A binder for this STAS/SEC14 domain-containing protein had to cover a nonpolar helical surface while accommodating the polar groups around it. Target residues A61, M64, A65 and A68 offered mostly methyl groups and one flexible thioether, whereas nearby E32, D59, N62 and R69 would be costly to strip of water without a partner.

Target sequence: MPVTFRIFPERGLVYVRYVGDCTIAETRRALEAYAIHPGRAPGQKQLIDLSAVTSYDRDFANLMAVQARKADLFIGGETQTLLVYFAPEGPSQDLARLSQRSWDAVDGVIAMVQHDEGEALALLGQPERSLAALLEAAG

Starting minibinder, 63 residues: SKKEVIEVVKKLYKAKKEDDDKELFKLFRKYPKIGEIFYRNEDNLFELDEDEMVEKVLELANQ

Computed backbone of the complex, before any changes:
């Protein structure tokens, strides 16, 4: 699956992973799976792992429809929803910055880009220093 | 309303032609029923000409 996610309800955190060619269709499929997931709650922090991205869909008009749906699902009322894009290199950095800028006009979301996984986890208030450690912490 | 749908779709068409991603986002957020139509439709509605896009969105909105 090119787009996958895992919810850590006790942490208020969602880990999202993109692999290879990021298409709008695969993003839509994952987002709708999240929408009905029993662990979903509004305002959950998002760690968006773009480290394995090789290319992405440049259909920006349809990307904006996807971003509007994300806003509907992610914003949790009175507090800012924190999104951290982990983008260590290459095409992941371009996609991360594009995604970050799409949130500039959105109240209720703070979007950041980090090149280091430990820094990304620290920004999300997580004790783990690597994504591998985070994923092994599944309870 | 039908008139409102026509007006919003024409604004979306113009924003697409001008590569105005911020306007597209604002319109989809302000008119969530229309936003859902574009979001859920597997066929790329933006490949239609303006009149075709209006007709298709009106059809889908009446479902």
């Amino acid at each position: 699956m090119p787009v996958t996610f895992r919810i850590f309800p006790e942490r208020g955190l969602v880990y999202v992973r993109y692999v290879g060619d990021c298409t709008i269709a695969e993003t839509r499929r994952a987002l709708e799976a999240y929408a009905i997931h029993p662990g979903r709650a509004p305002g959950q922090k998002q760690l968006i792992d773009l480290s394995a991205v090789t290319s992405y869909d440049r259909d920006f008009a349809n990307l904006m429809a996807v971003q509007a749906r994300k806003a509907d699902l992610f914003i949790g009322g009175e507090t800012q929803t924190l999104l951290v894009y982990f983008a260590p290199e290459g095409p992941s950095q371009d996609l991360a910055r594009l995604s970050q800028r799409s949130w500039d006009a959105v109240d209720g979301v703070i979007a950041m880009v980090q090149h280091d996984e430990g820094e990304a986890l620290a920004l999300l208030g997580q004790p783990e220093r690597s994504l591998a450690a985070l994923l092994e912490a599944a309870g | 309303s039908k008139k409102e749908v026509i007006e919003v779709v024409k604004k979306l068409y113009k924003a697409k032609k001008e590569d105005d991603d911020k306007e597209l986002f604002k319109l989809f957020r302000k008119y969530p029923k229309i936003g859902e139509i574009f979001y859920r439709n597997e066929d790329n509605l933006f490949e239609l000409d303006e009149d075709e896009m209006v007709e298709k969105v009106l059809e889908l909105a009446n479902q």

All structures and binding outcomes here were predicted from models, not measured.

## Variant 1: L24→Y, N44→Y

Tyrosines replaced binder L24, which lay against target A61 and M64, and binder N44, which hydrogen-bonded to target D59 and N62. Predicted affinity came out far behind that of the starting design, which remained the current lead. No reliable binding mode emerged; either ring may have been too bulky.

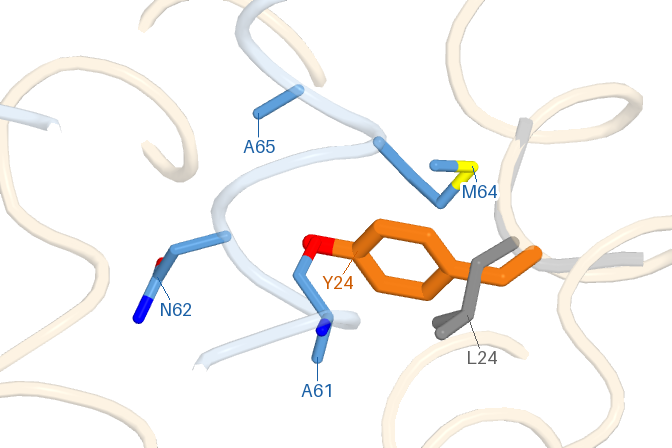
L24→Y overlaid on the earlier pose near target A61 and M64, with the old side chain gray, the new orange and target residues blue. These views use one predicted model apiece and draw its polar contacts as dashes; the text follows the consensus of the predictions, so the two can differ.

## Variant 2: F28→K, Y39→W

Binder F28 covered target M64 and A65, while binder Y39 touched target R28, L31, A65, V66 and R69 and hydrogen-bonded to E32. With lysine and tryptophan in their places, modelled binding appeared greatly diminished. The binder's placement became uncertain, plausibly through burial of a charge or crowding by the indole.

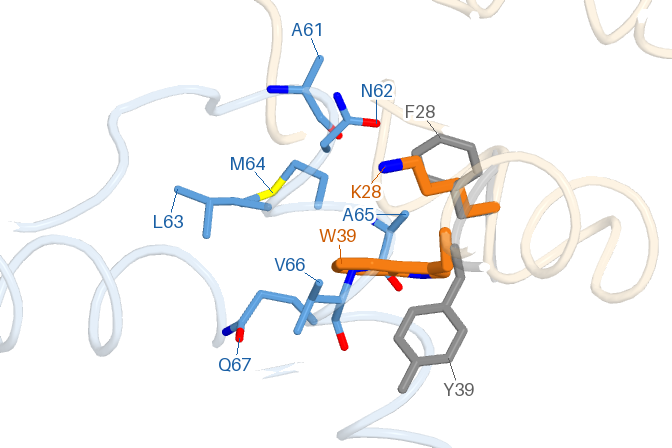
F28→K and Y39→W overlaid on the earlier pose near target M64, A65 and V66.

## Variant 3: F28→W

Here only the binder's ring over target M64 and A65 was enlarged. Predicted affinity was severely compromised. No dependable complex formed in the model, suggesting that even another aromatic side chain could be too large here.

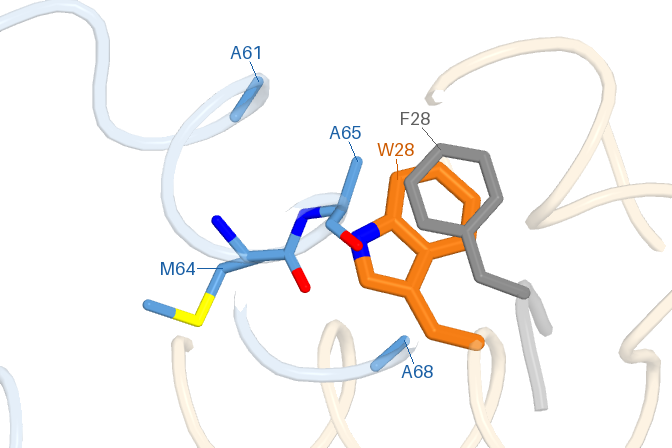
F28→W beside target A61, M64, A65 and A68.

## Variant 4: L24→I

Binder L24, against target A61 and M64, became its isomer. According to the model, this increased binding, and the variant became the current lead. Isoleucine touched the same residues, so contacts alone did not explain the gain; branching nearer the backbone may have fitted better.

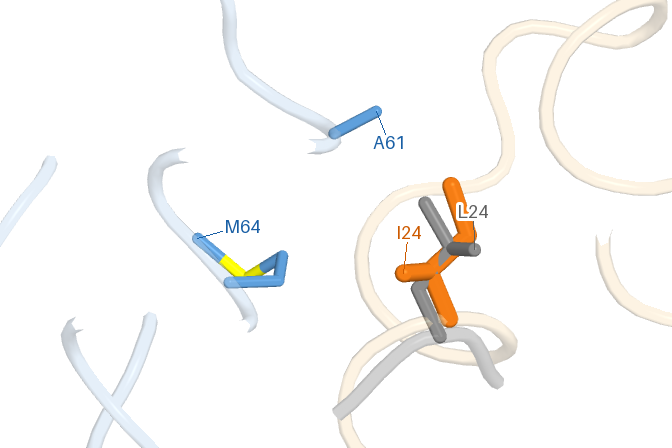
L24→I beside target A61 and M64.

## Variant 5: Y39→F

This mutation removed the binder hydroxyl that bonded to target E32. Set against the current lead, computed affinity came out behind. The ring kept its neighbours and a backbone hydrogen bond to target R28 appeared, but this apparently could not replace the lost bond to the carboxylate.

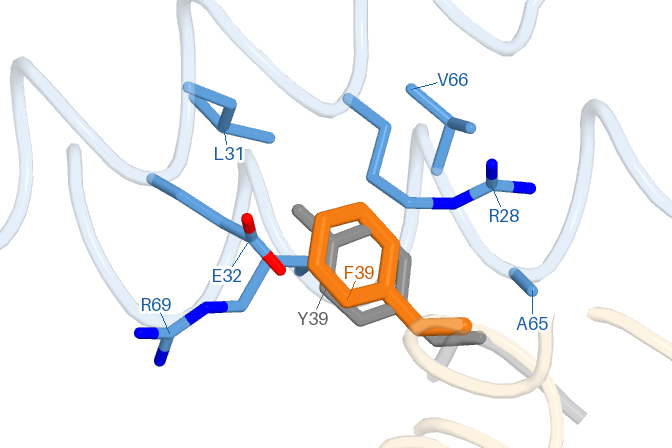
Y39→F among target R28, E32, V66 and R69.

## Variant 6: D21→L, Y39→A, N44→I, F46→Y

In the current lead, binder D21 touched target F60 and M64, and binder F46 rested on target A61 and N62. Both changed along with the binder's hydrogen-bonding Y39 and N44. With all four mutations, predicted binding fell steeply. No convincing arrangement was found, perhaps because a broadly contacting ring and polar bonds vanished together.

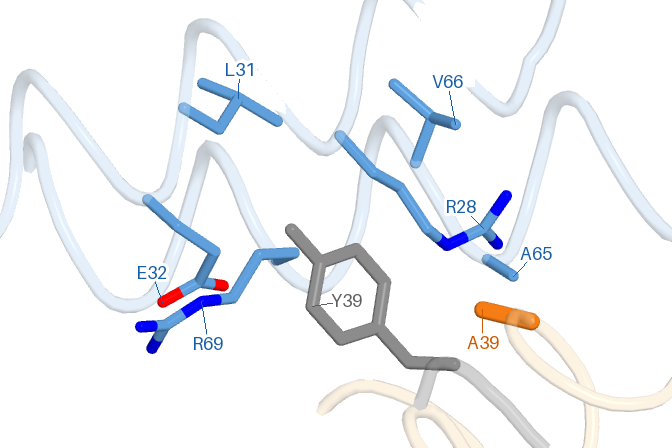
Y39→A among target R28, E32, V66 and R69.

## Variant 7: D21→K, F25→W, R29→W, Y39→Q

Binder F25 contacted target M64, Q67, A68 and V106, while binder R29 lay along target A68 and A71 and formed a salt bridge with D72. When they were mutated together with binder D21 and Y39, expected affinity was badly compromised. The model gave no trustworthy orientation. The tryptophans may have crowded the surface, though no mutation could be blamed individually.

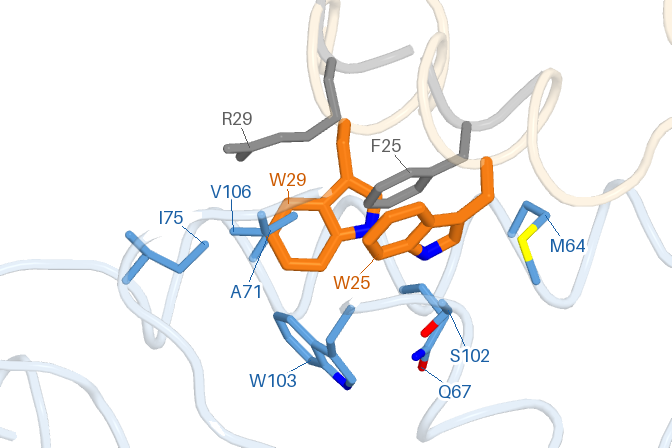
F25→W and R29→W near target M64, A71, W103 and V106.

## Variant 8: N44→Q

The binder's loop amide, bonded to target D59 and N62, was extended by one methylene. In the model, this decreased binding. Glutamine made no lasting contact with the target. Hydrogen bonds depend on distance and angle, so the same group on a longer stem probably missed its partners.

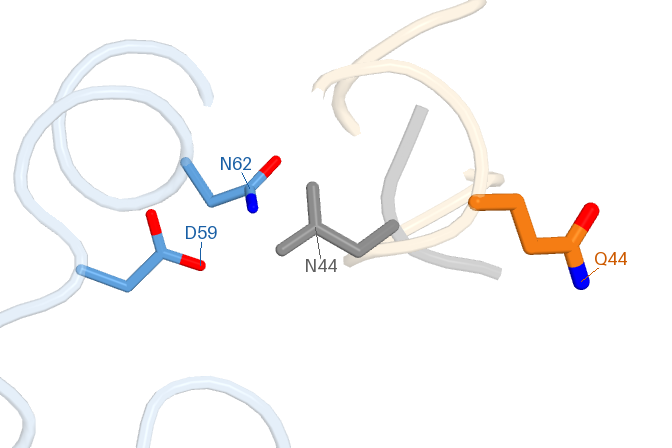
N44→Q beside target D59 and N62.

## Variant 9: D21→F, F28→V, Y39→L, N44→R

These mutations replaced binder D21 and F28, both on target M64, and the binder's hydrogen-bond partners for target E32, D59 and N62. Predicted affinity trailed the current lead by a wide margin. The binding mode was unresolved; smaller replacements for the rings may have left gaps.

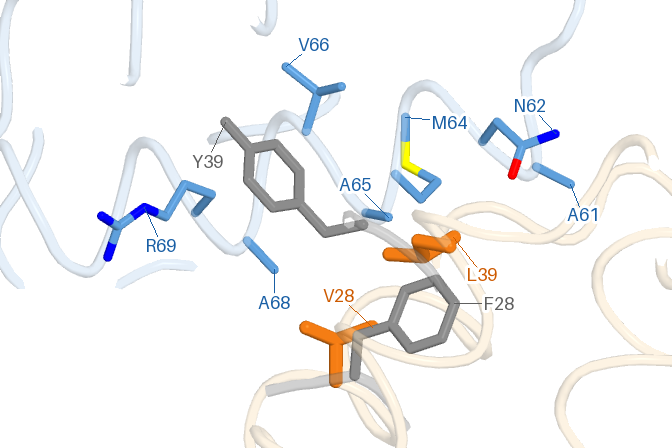
F28→V and Y39→L overlaid on the earlier pose near target M64, A65 and R69.

## Variant 10: F28→N

A small amide replaced the binder's ring over target M64 and A65. In its presence, computed binding appeared much diminished. The binder could not be placed with confidence, consistent with a need for nonpolar cover that asparagine could not supply.

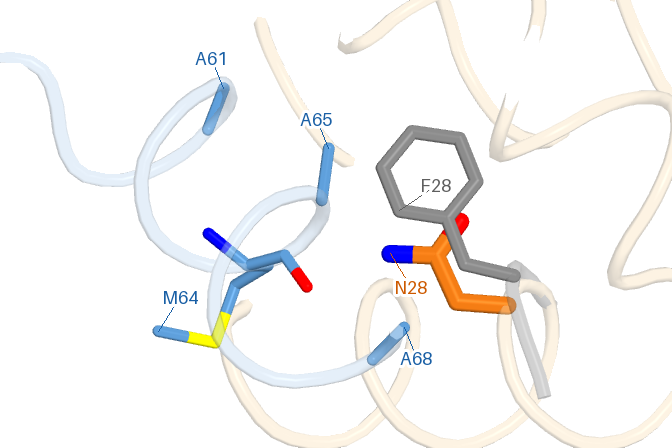
F28→N overlaid on the earlier pose near target M64 and A65.

## Variant 11: F46→M

Binder F46, on target A61 and N62, became methionine. Modelled affinity was heavily compromised. Methionine reached the same residues, but binder K16 lost target A61 and binder N44 lost its bond to target D59. The rigid ring had probably helped to position other parts of the interface.

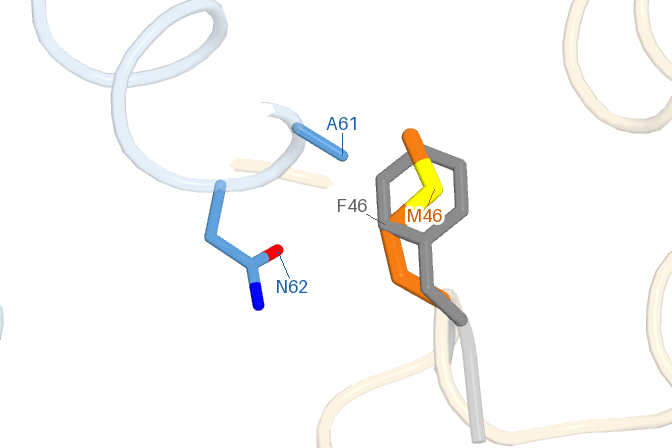
F46→M beside target A61 and N62.

## Variant 12: D21→Y

Tyrosine replaced the binder's aspartate next to target F60 and M64. The model indicated increased binding, and this became the current lead, retaining I24. Tyrosine kept both contacts and added target A61; a ring likely suited this nonpolar patch better than a carboxylate.

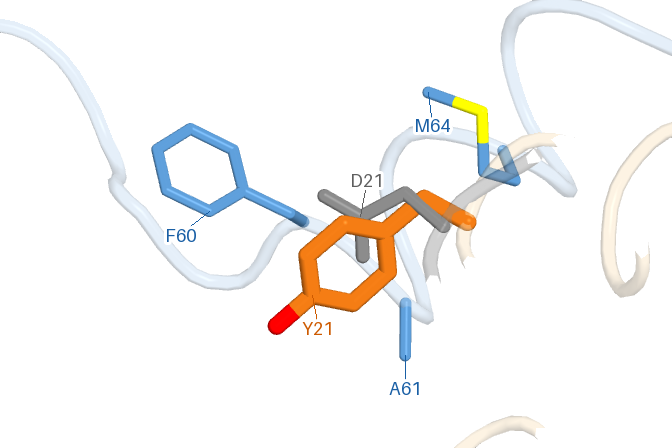
D21→Y beside target F60, A61 and M64.

## Variant 13: Y39→F

Binder Y39, still bonded to target E32, lost its hydroxyl in the new background. Predicted affinity again came out behind the current lead. The ring gained target L31 and binder F28 gained target A68, yet the missing hydrogen bond seemingly mattered more.

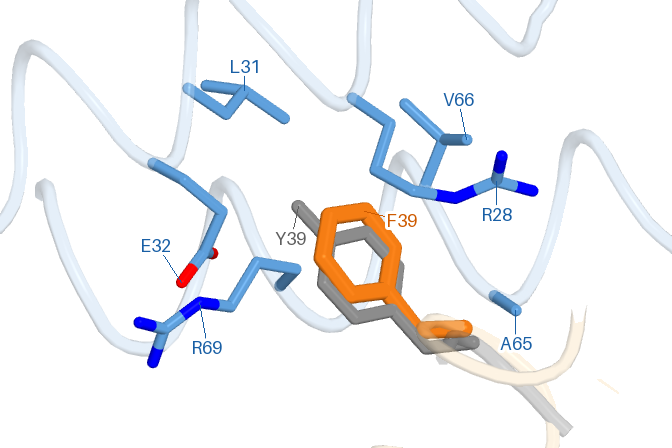
Y39→F among target L31, E32, A65 and R69.

## Variant 14: F25→S, F28→I

Binder F25 and F28 shared target M64, with the former extending to target V106. With serine and isoleucine there, expected binding dropped sharply. No well-defined complex emerged, probably because too much nonpolar surface had been removed.

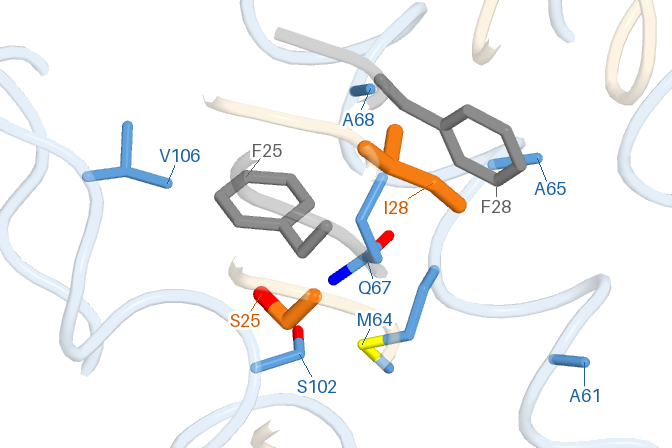
F25→S and F28→I near target M64, A65, A68 and V106.

## Variant 15: R29→Q, G35→I

Binder R29 paired with target D72, whereas binder G35 only grazed target A65. Predicted affinity for the double mutant was severely compromised. Glutamine lost the salt bridge and scarcely reached target A68 and A71, although binder I35 and F28 now met A68. Lost contacts, crowding at the former glycine, or both could have been responsible.

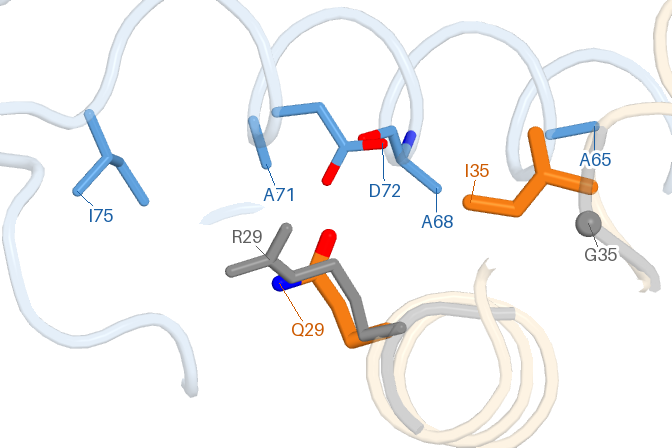
R29→Q and G35→I near target A65, A68, A71 and D72.

## Variant 16: G35→E

Binder G35, just within reach of target A65, was now mutated alone. According to the model, binding decreased greatly. Glutamate touched target A65 and A68 and formed a salt bridge with R69, so the contacts did not explain the loss. Fitting a charged side chain into this space may have cost more than it returned.

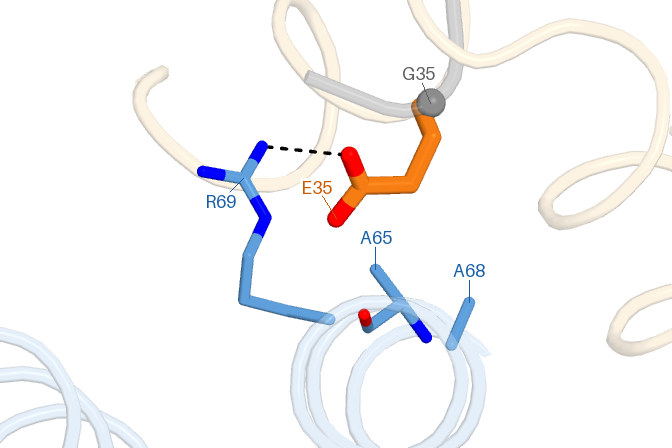
G35→E beside target A65, A68 and R69.

## Variant 17: S1→G, K22→M

Binder S1 had no persistent target contact, and binder K22 merely brushed target R101 and D104. With glycine and methionine, computed affinity came out ahead, and both entered the current lead. Methionine settled against target S102 while glycine stayed unengaged. The new packing may have helped, but neither mutation was tested alone.

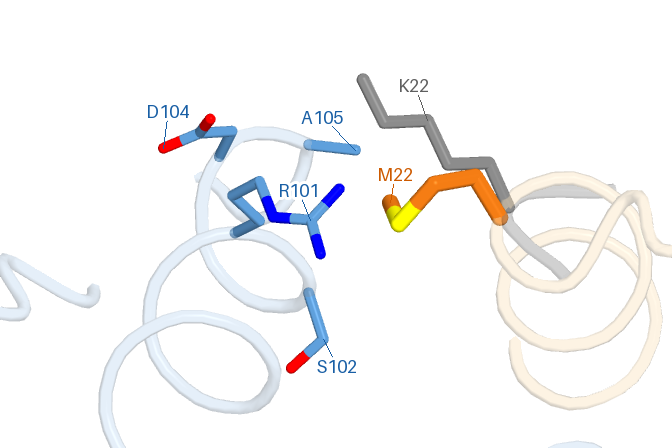
K22→M near target R101, S102, D104 and A105.

## Variant 18: Y21→P, R29→I, F38→Y, N44→D

Binder Y21 covered target F60, A61 and M64, and binder R29 touched target A68 and A71, by now without its salt bridge. Binder F38 skimmed target N62 and A65, and binder N44 bonded to target D59 and N62. With all four replaced, predicted binding appeared enhanced, making this the current lead.

Proline kept target F60 and M64, isoleucine met A68 and V106, and the new tyrosine remained peripheral. Aspartate held the bond to target N62 but sat near the like charge of D59. Binder M22 also gained target L98, and binder F25 gained target W103 and A105. Wider nonpolar contact may have outweighed the repulsion, though the gain could be assigned only to the whole set.

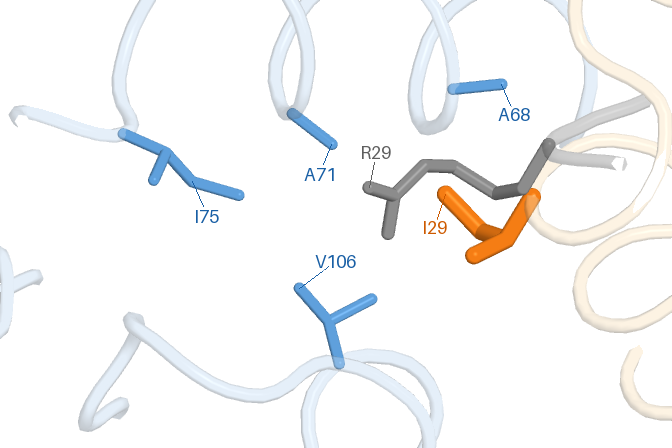
R29→I near target A68, A71, I75 and V106.

## The final design and its site

Variant 18 was the best overall, predicted to bind far better than the start. It carried S1→G, D21→P, K22→M, L24→I, R29→I, F38→Y and N44→D.

Final sequence: GKKEVIEVVKKLYKAKKEDDPMEIFKLFIKYPKIGEIYYRNEDDLFELDEDEMVEKVLELANQ

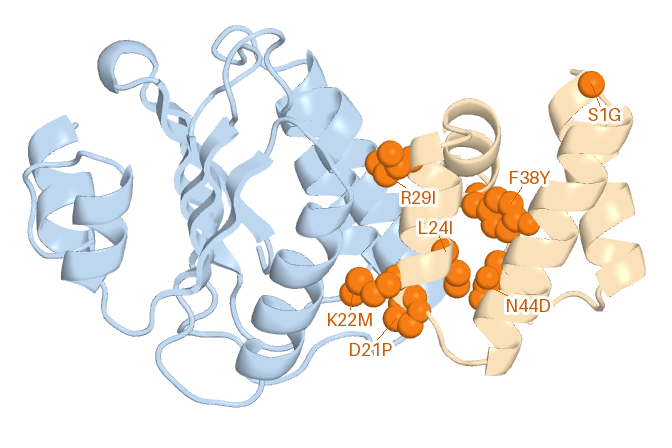
The final complex, with the target pale blue, the binder pale orange and side chains differing from the start as orange spheres.

The predictions favored closely fitted nonpolar cover for target A61, M64, A65 and A68, supplied by binder I24, F25 and F28, with F46 supporting the loop. Uncharged residues suited the edges: tyrosine at binder position 21 and, within combined mutations, P21, M22 and I29, the latter two contacting the target stretch from L98 to V106.

Among polar contacts, the models favored binder Y39 with its hydroxyl on target E32, and a short hydrogen-bonding residue at position 44 for target N62, either asparagine or, in the final combination, aspartate. They disfavored a larger ring or a small polar group at binder position 28, glutamine at 44, methionine at 46, and glutamate or possibly other bulky residues in place of G35, even when these added contacts.